# A nanobody against a fibronectin type-III domain of usherin

Target, the usherin domain: GMEPPKLQARGPQEILVNWDPPVRTNGDIINYTLFIRELFERETKIIHINTTHNSFGMQSYIVNQLKPFHRYEIRIQACTTLGCASSDWTFIQTPEI

Starting nanobody (VHH): EVQLVESGGGVVQPGGSLRLSCAASGFTFSSYSMEWVRQAPGKGPEWVSAIAGGGGNTLYADSVKGRFTISRDNSKNTLYLQMNSLRPEDTALYYCARGYSEDPLSDEDDGGYSSQGTLVTVSS

This is the structural model for those sequences.
Amino acid sequence: GMEPPKLQARGPQEILVNWDPPVRTNGDIINYTLFIRELFERETKIIHINTTHNSFGMQSYIVNQLKPFHRYEIRIQACTTLGCASSDWTFIQTPEI
Amino acid sequence: EVQLVESGGGVVQPGGSLRLSCAASGFTFSSYSMEWVRQAPGKGPEWVSAIAGGGGNTLYADSVKGRFTISRDNSKNTLYLQMNSLRPEDTALYYCARGYSEDPLSDEDDGGYSSQGTLVTVSS
Repeated sequence: GMEPPKLQARGPQEILVNWDPPVRTNGDIINYTLFIRELFERETKIIHINTTHNSFGMQSYIVNQLKPFHRYEIRIQACTTLGCASSDWTFIQTPEI
Repeated sequence: EVQLVESGGGVVQPGGSLRLSCAASGFTFSSYSMEWVRQAPGKGPEWVSAIAGGGGNTLYADSVKGRFTISRDNSKNTLYLQMNSLRPEDTALYYCARGYSEDPLSDEDDGGYSSQGTLVTVSS
């Protein structure tokens, strides 16, 4: 499996997302996908993260343009040509302005 | 058919404790985030707490943090809310709700399921 990402609110509209690759894979990781949605809302924002130059080690991404004082959940998926592994969702609340 | 059935409500004095249970059926319980919501008389719904499908990640409303603990037992398909140090303002109808599918690429509408609720009354 894949460990859930670590989240830090950088401000009321930004979340820093850090994650590690899966411990074992069946090939080189060709992409990561970051899924973010408001807690218990249907609509999910999908962010495709190109790994052609950095497919190993800890990954980092800043999600911006978020709503202040809102609850979000975030999940990362790592894929090879043979399949994908996904983390569990993890939660964060953005601060007030 | 998705069913969520709570139990454990009742009347308790201030400072007391109650444990709510929510039994789930009709879906793969471990594949969904779950939440507790409460509604005090004459007020709108207030979100209380959420827990991820695997059980390791939780979030709480500020009003209950440190007093309430959300948990789940995926082998028993059951969600729990341990409520300690209860106050009169915790009086409400408490219900559990299921989030949307853990597969964010699914276009099926499988959200919006909630239980009918169990009444918690905190009074002397």

The site lay across the target's strands and adjoining loops. Target Trp89, Thr90 and Phe91 ran along one strand, just after Asp88. Neighbouring strands supplied Phe35, Arg37, Arg71 and Arg75, and a loop presented Leu39 through Arg42.

All structures and effects described here were computed by a predictive model, and none was measured. Each step was compared with the working design, the best one up to that point. Numbering is sequential along each chain and follows no antibody scheme.

## The CDR2 and CDR3 regions

Step 1 made L59V, shortening a binder leucine that rested against target Arg71 and Phe91. Predicted binding worsened, and Leu59 stayed. The variant could not be placed reliably on the target, so shorter reach was only a possible explanation.

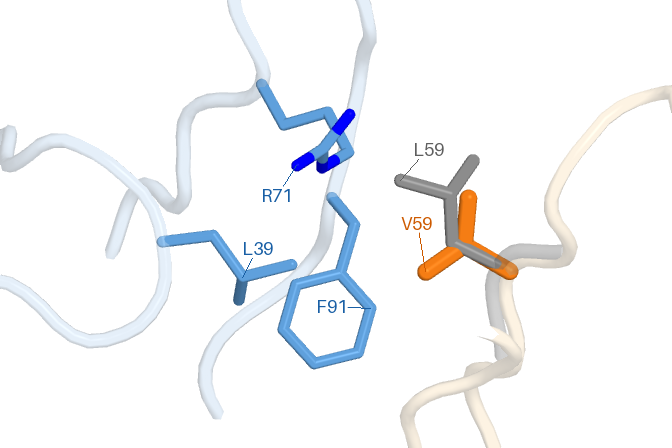
L59V laid onto the earlier pose, with the old side chain gray, the new one orange, and target Leu39, Arg71 and Phe91 blue. In every panel, a dashed line is a polar contact in that particular model; the discussion ignores those that don't recur across predictions.

Step 2, Y100F, removed the hydroxyl from binder Tyr100, which lay against target Phe40, Glu41 and Arg42. The prediction amounted to a setback, and tyrosine was retained. No dependable complex emerged to show what the hydroxyl had contributed.

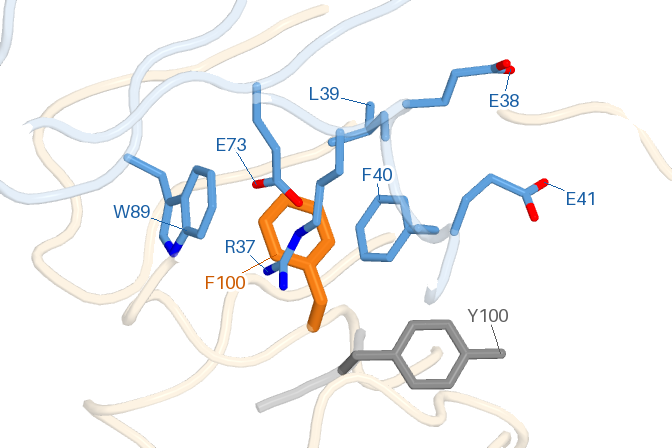
Y100F superposed on the earlier pose, with target Arg37 through Glu41, Glu73 and Trp89.

Step 3 introduced I51M at a binder residue that only grazed target Phe91. In the working design, it shifted modelled binding unfavorably and was dropped. The variant's placement was uncertain, and the contacts did not explain the loss.

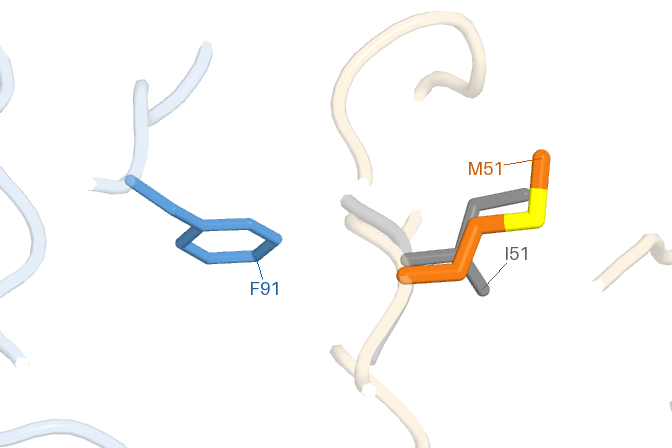
I51M beside target Phe91.

Step 4 made E102D. Binder Glu102 hydrogen-bonded through its backbone to target Arg75, leaned on Trp89 and sat near the like charge of Asp88. The variant gained predicted affinity and became the working design. Asp102 kept those neighbours and added a backbone hydrogen bond to target Trp89, suggesting that the shorter side chain let the loop seat better despite the nearby charge.

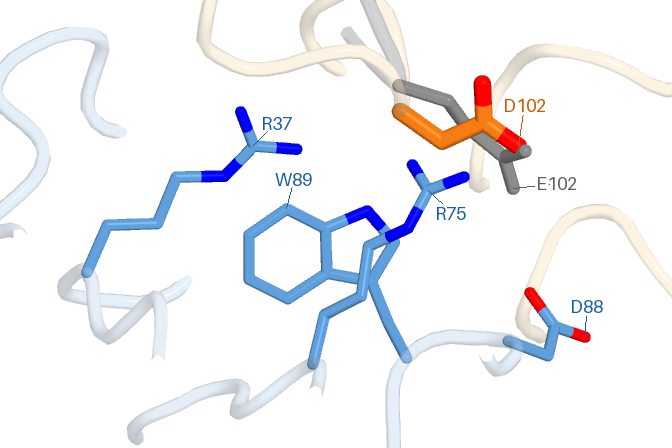
E102D among target Arg37, Arg75, Asp88 and Trp89.

## Along the target's Phe91 strand

Step 5, N57S, replaced a binder asparagine that hydrogen-bonded to the backbone of target Trp89 and touched Thr90 and Phe91. Computed binding improved, and Ser57 was carried forward. Serine kept the packing but bonded to the backbone of Phe91 instead. Binder Ala50 also reached Phe91, while binder Trp47 left target Leu39. The smaller polar group probably fitted this strand more closely.

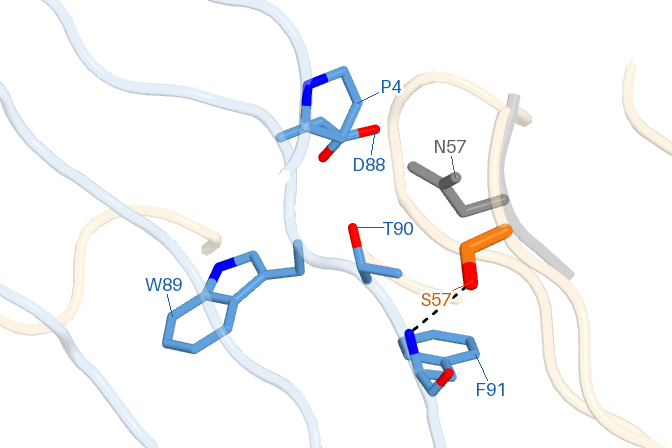
N57S with target Pro4 and Asp88 through Phe91.

Step 6 made S57P at that same serine, which lay against target Thr90 and Phe91. The result was a large predicted setback, so serine remained. No reliable arrangement was found. Proline has neither a hydroxyl nor a backbone NH and restricts the chain, any of which could have disturbed the fit.

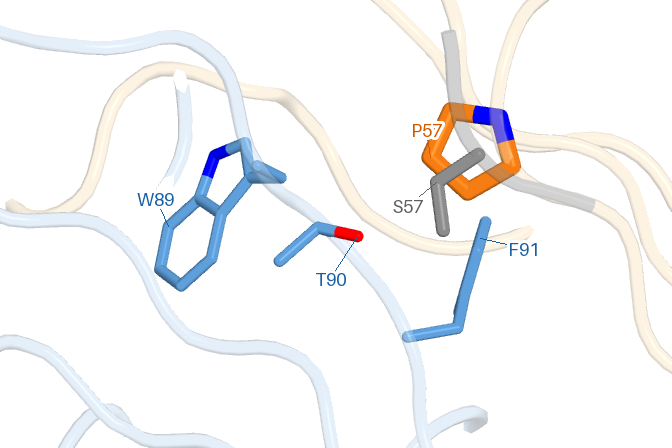
S57P beside target Trp89, Thr90 and Phe91.

Step 7 tried L59M, with binder Leu59 now touching target Arg71, Phe91, Ile92 and Gln93. Placed in the working design, it weakened predicted binding and was set aside. Methionine touched the same residues, so the contacts gave no explanation, although its greater flexibility may have carried a cost.

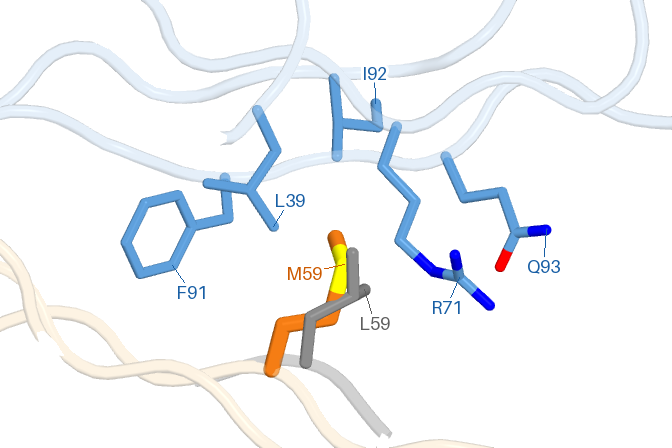
L59M with target Leu39, Arg71, Phe91, Ile92 and Gln93.

## Around target Arg37, Asp88 and Trp89

Step 8 made S101H, where binder Ser101 formed a backbone hydrogen bond to target Arg37. This variant gained computed affinity and was adopted. Histidine kept the same bond and added no contact, leaving the gain unexplained.

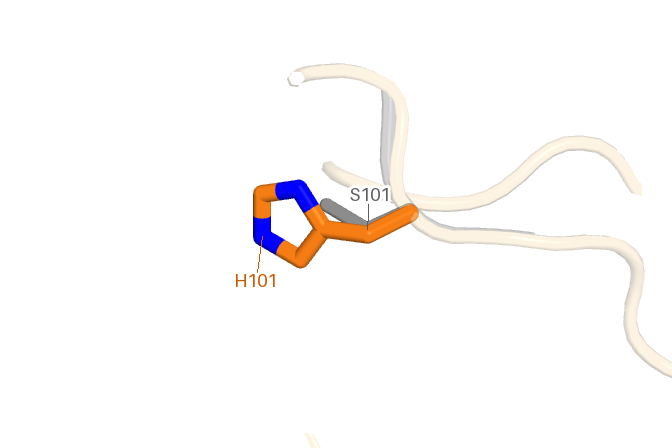
S101H, with no target residue near enough to be drawn.

Step 9, G56S, added a side chain at binder Gly56, which had no consistent contact with the target. Predicted binding improved, and Ser56 joined the working design. It hydrogen-bonded to target Asp88 through both backbone and side chain. The backbone of binder Gly55 also engaged Asp88, and binder Ala52 met target Trp89. The loop appeared to cradle the carboxylate with hydrogen-bond donors.

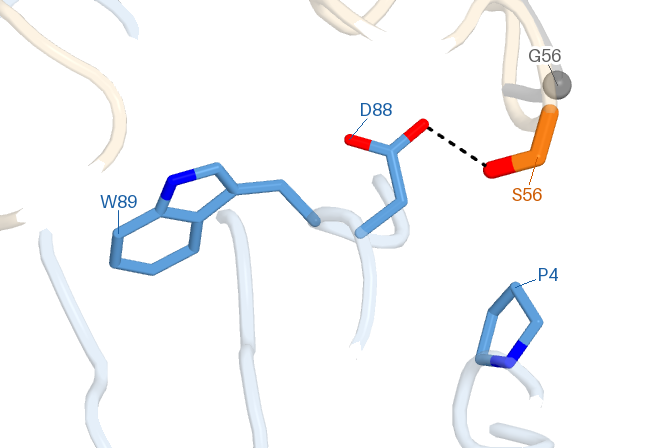
G56S near target Pro4, Asp88 and Trp89.

Step 10 introduced A52N at the binder alanine lying against target Trp89 and Phe91. It was a computed setback, and alanine stayed. Asparagine kept Phe91 and bonded to the backbone of Trp89, but binder Gly54, Gly55 and Ser56 lost their backbone bonds to target Asp88. The added bulk may have displaced the loop, costing more than the new bond returned.

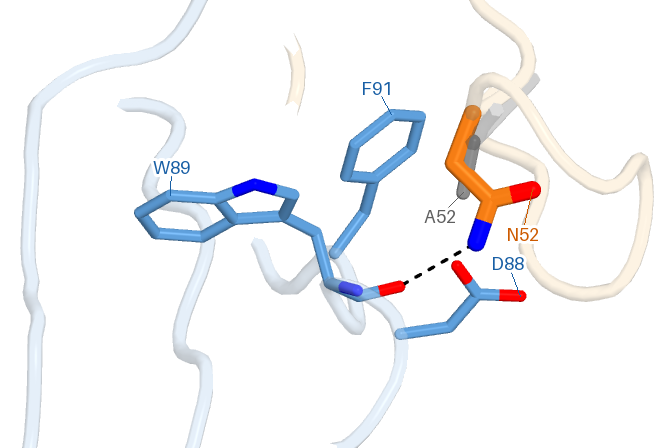
A52N with target Asp88, Trp89 and Phe91.

## The target's aromatic patches and adjoining loops

Step 11 made L59W, enlarging the binder leucine that contacted target Arg71, Phe91 and Ile92. In the working design, it shifted predicted binding sharply downward and was discarded. The variant had no trustworthy placement, and the indole may simply have been too large.

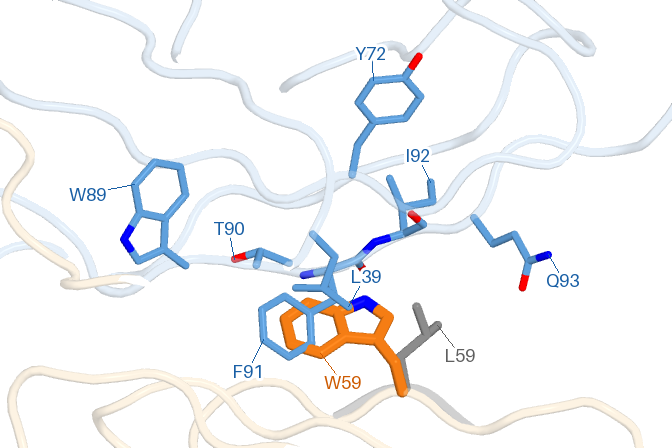
L59W laid onto the earlier pose, with target Leu39, Tyr72 and Trp89 through Gln93.

Step 12, P104G, removed the binder proline ring nestled against target Phe35, Thr44 and Trp89. The variant lost much of its predicted affinity, so proline was kept. Glycine merely brushed target Arg37, Thr44 and Arg75, and binder Gly55 and Ser56 lost their backbone bonds to target Asp88. Proline probably supplied both a nonpolar surface and loop stiffness.

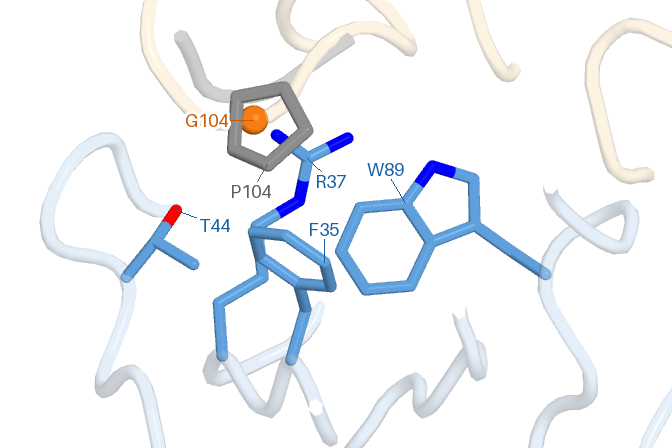
P104G among target Phe35, Arg37, Thr44 and Trp89.

Step 13 made Y100K at the binder tyrosine lying along target Phe40, Glu41 and Arg42. Modelled binding worsened, and lysine was not retained. It hydrogen-bonded to the backbones of target Glu38, Leu39 and Glu41 but pressed against the positively charged Arg37. Binder Ser33 and Ala50 lost target Phe40, while binder Trp47 picked up Leu39 and Phe40. Charge repulsion may have contributed, and together with Y100F the result suggested that both ring and hydroxyl mattered.

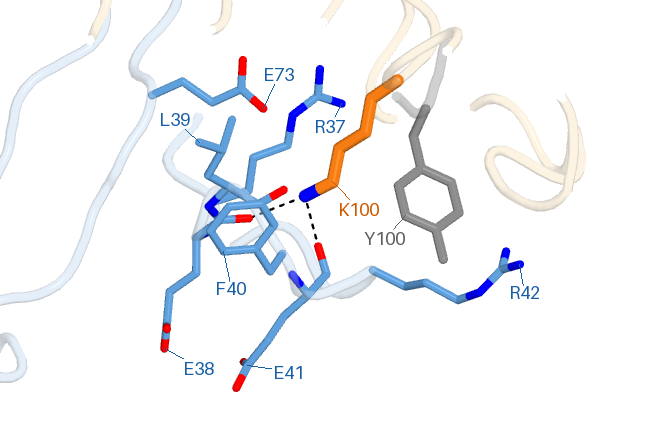
Y100K with target Arg37 through Arg42 and Glu73.

Step 14 repeated L59V in the current working design, where binder Leu59 met target Arg71, Phe91 and Ile92. The prediction was a large setback, and leucine stayed. Valine reached only Phe91. Binder Ala50 lost target Phe40 and Phe91, and binder Ser33 also lost Phe40. New contacts from binder Trp47 to target Leu39 and Phe40, and from binder Tyr100 to target Arg37, did not compensate. Given the methionine and tryptophan results, leucine's particular length and shape seemed to suit this space.

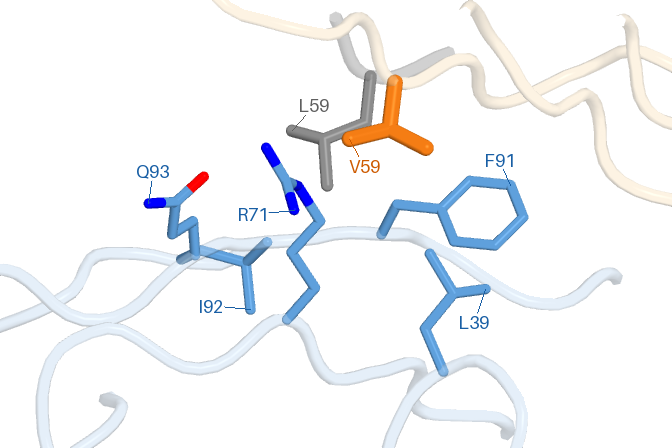
L59V with target Leu39, Arg71, Phe91, Ile92 and Gln93.

Step 15 introduced G53K at a binder glycine that lightly touched target Asp88. Added to the working design, it greatly weakened computed binding and was dropped. No dependable complex was obtained. Although lysine could in principle pair with Asp88, this turn may have needed glycine's small size or backbone freedom.

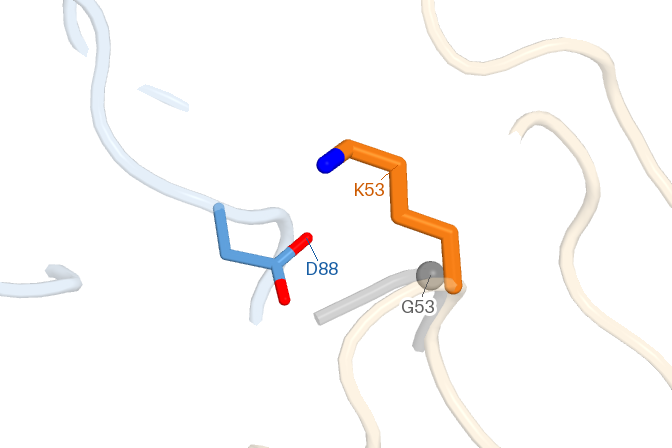
G53K beside target Asp88.

Step 16, A50S, added a hydroxyl to binder Ala50, which touched target Phe40 and Phe91. The variant suffered a large loss of predicted affinity, and alanine remained. Serine held only Phe91, binder Ser33 also lost Phe40, and binder Trp47 gained target Leu39 and Phe40. A polar group was probably poorly accommodated between the aromatic rings.

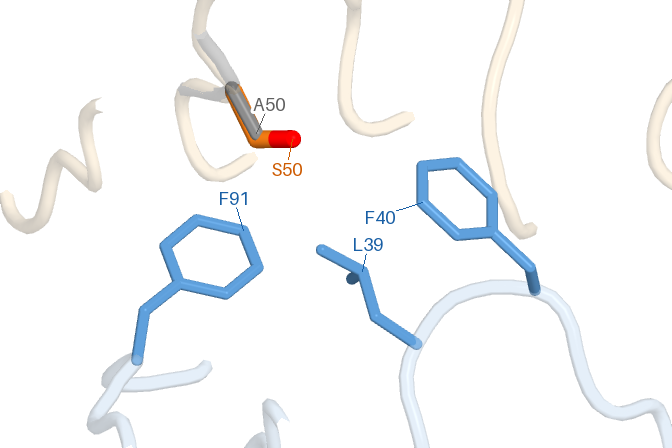
A50S with target Leu39, Phe40 and Phe91.

Step 17 made D102L. Binder Asp102 formed backbone hydrogen bonds to target Arg75 and Trp89, rested on Trp89 and lay near Asp88. Predicted binding worsened, so aspartate was kept. Leucine preserved the backbone bonds and removed the like-charge pairing, but it lost the packing against Trp89, and binder Gly55 and Ser56 lost their backbone bonds to target Asp88. Since glutamate also ranked lower, a short acidic side chain seemed to fit best, perhaps helped by the nearby target arginines.

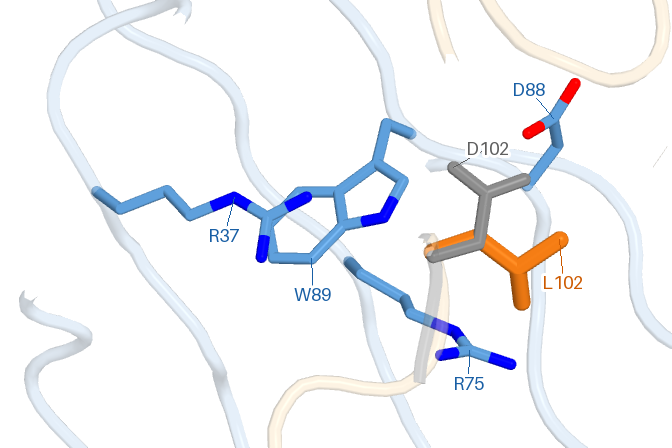
D102L among target Arg37, Arg75, Asp88 and Trp89.

## The whole interface

The best design carried G56S, N57S, S101H and E102D. Its predicted binding was far better than that of the start, and its interface was modelled with confidence.

Final sequence: EVQLVESGGGVVQPGGSLRLSCAASGFTFSSYSMEWVRQAPGKGPEWVSAIAGGGSSTLYADSVKGRFTISRDNSKNTLYLQMNSLRPEDTALYYCARGYHDDPLSDEDDGGYSSQGTLVTVSS

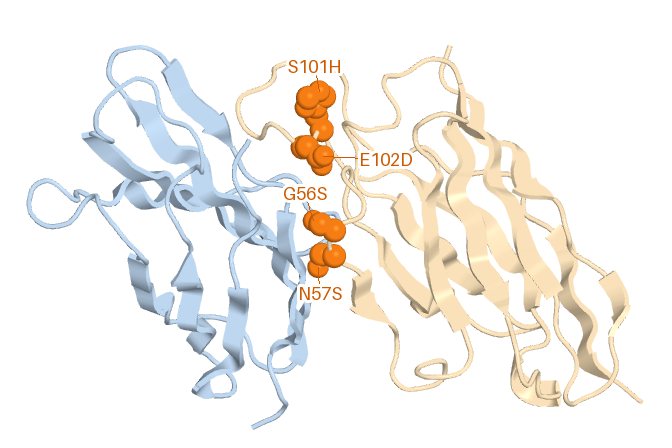
The final complex, with the target pale blue, the binder pale orange and the side chains that differ from the start as orange spheres.

The predictions favored a binder that fitted closely around the target's exposed aromatic residues. Against target Phe40, Trp89 and Phe91, they preferred small nonpolar alanines at binder positions 50 and 52, with leucine at 59 and isoleucine retained at 51. They also favored glycine at binder position 53, Ser56 joining the Gly54 and Gly55 backbones around target Asp88, and binder Ser57 bonding to the backbone of target Phe91.

In CDR3, they favored Tyr100 against the target's Phe40 loop, histidine at 101, a short acid at 102, and Pro104 against target Phe35 and Trp89. Binder Leu105 on target Phe35 and a salt bridge from binder Asp110 to target Arg42 were also present, though neither binder position was varied.

The predictions disfavored extra bulk at binder positions 52 and 53, polarity at 50, proline at 57, glycine at 104, and every replacement tried for Leu59 or Tyr100. A new hydrogen bond or a removed charge conflict brought no predicted benefit when it came with a looser hold on target Asp88 or Phe40.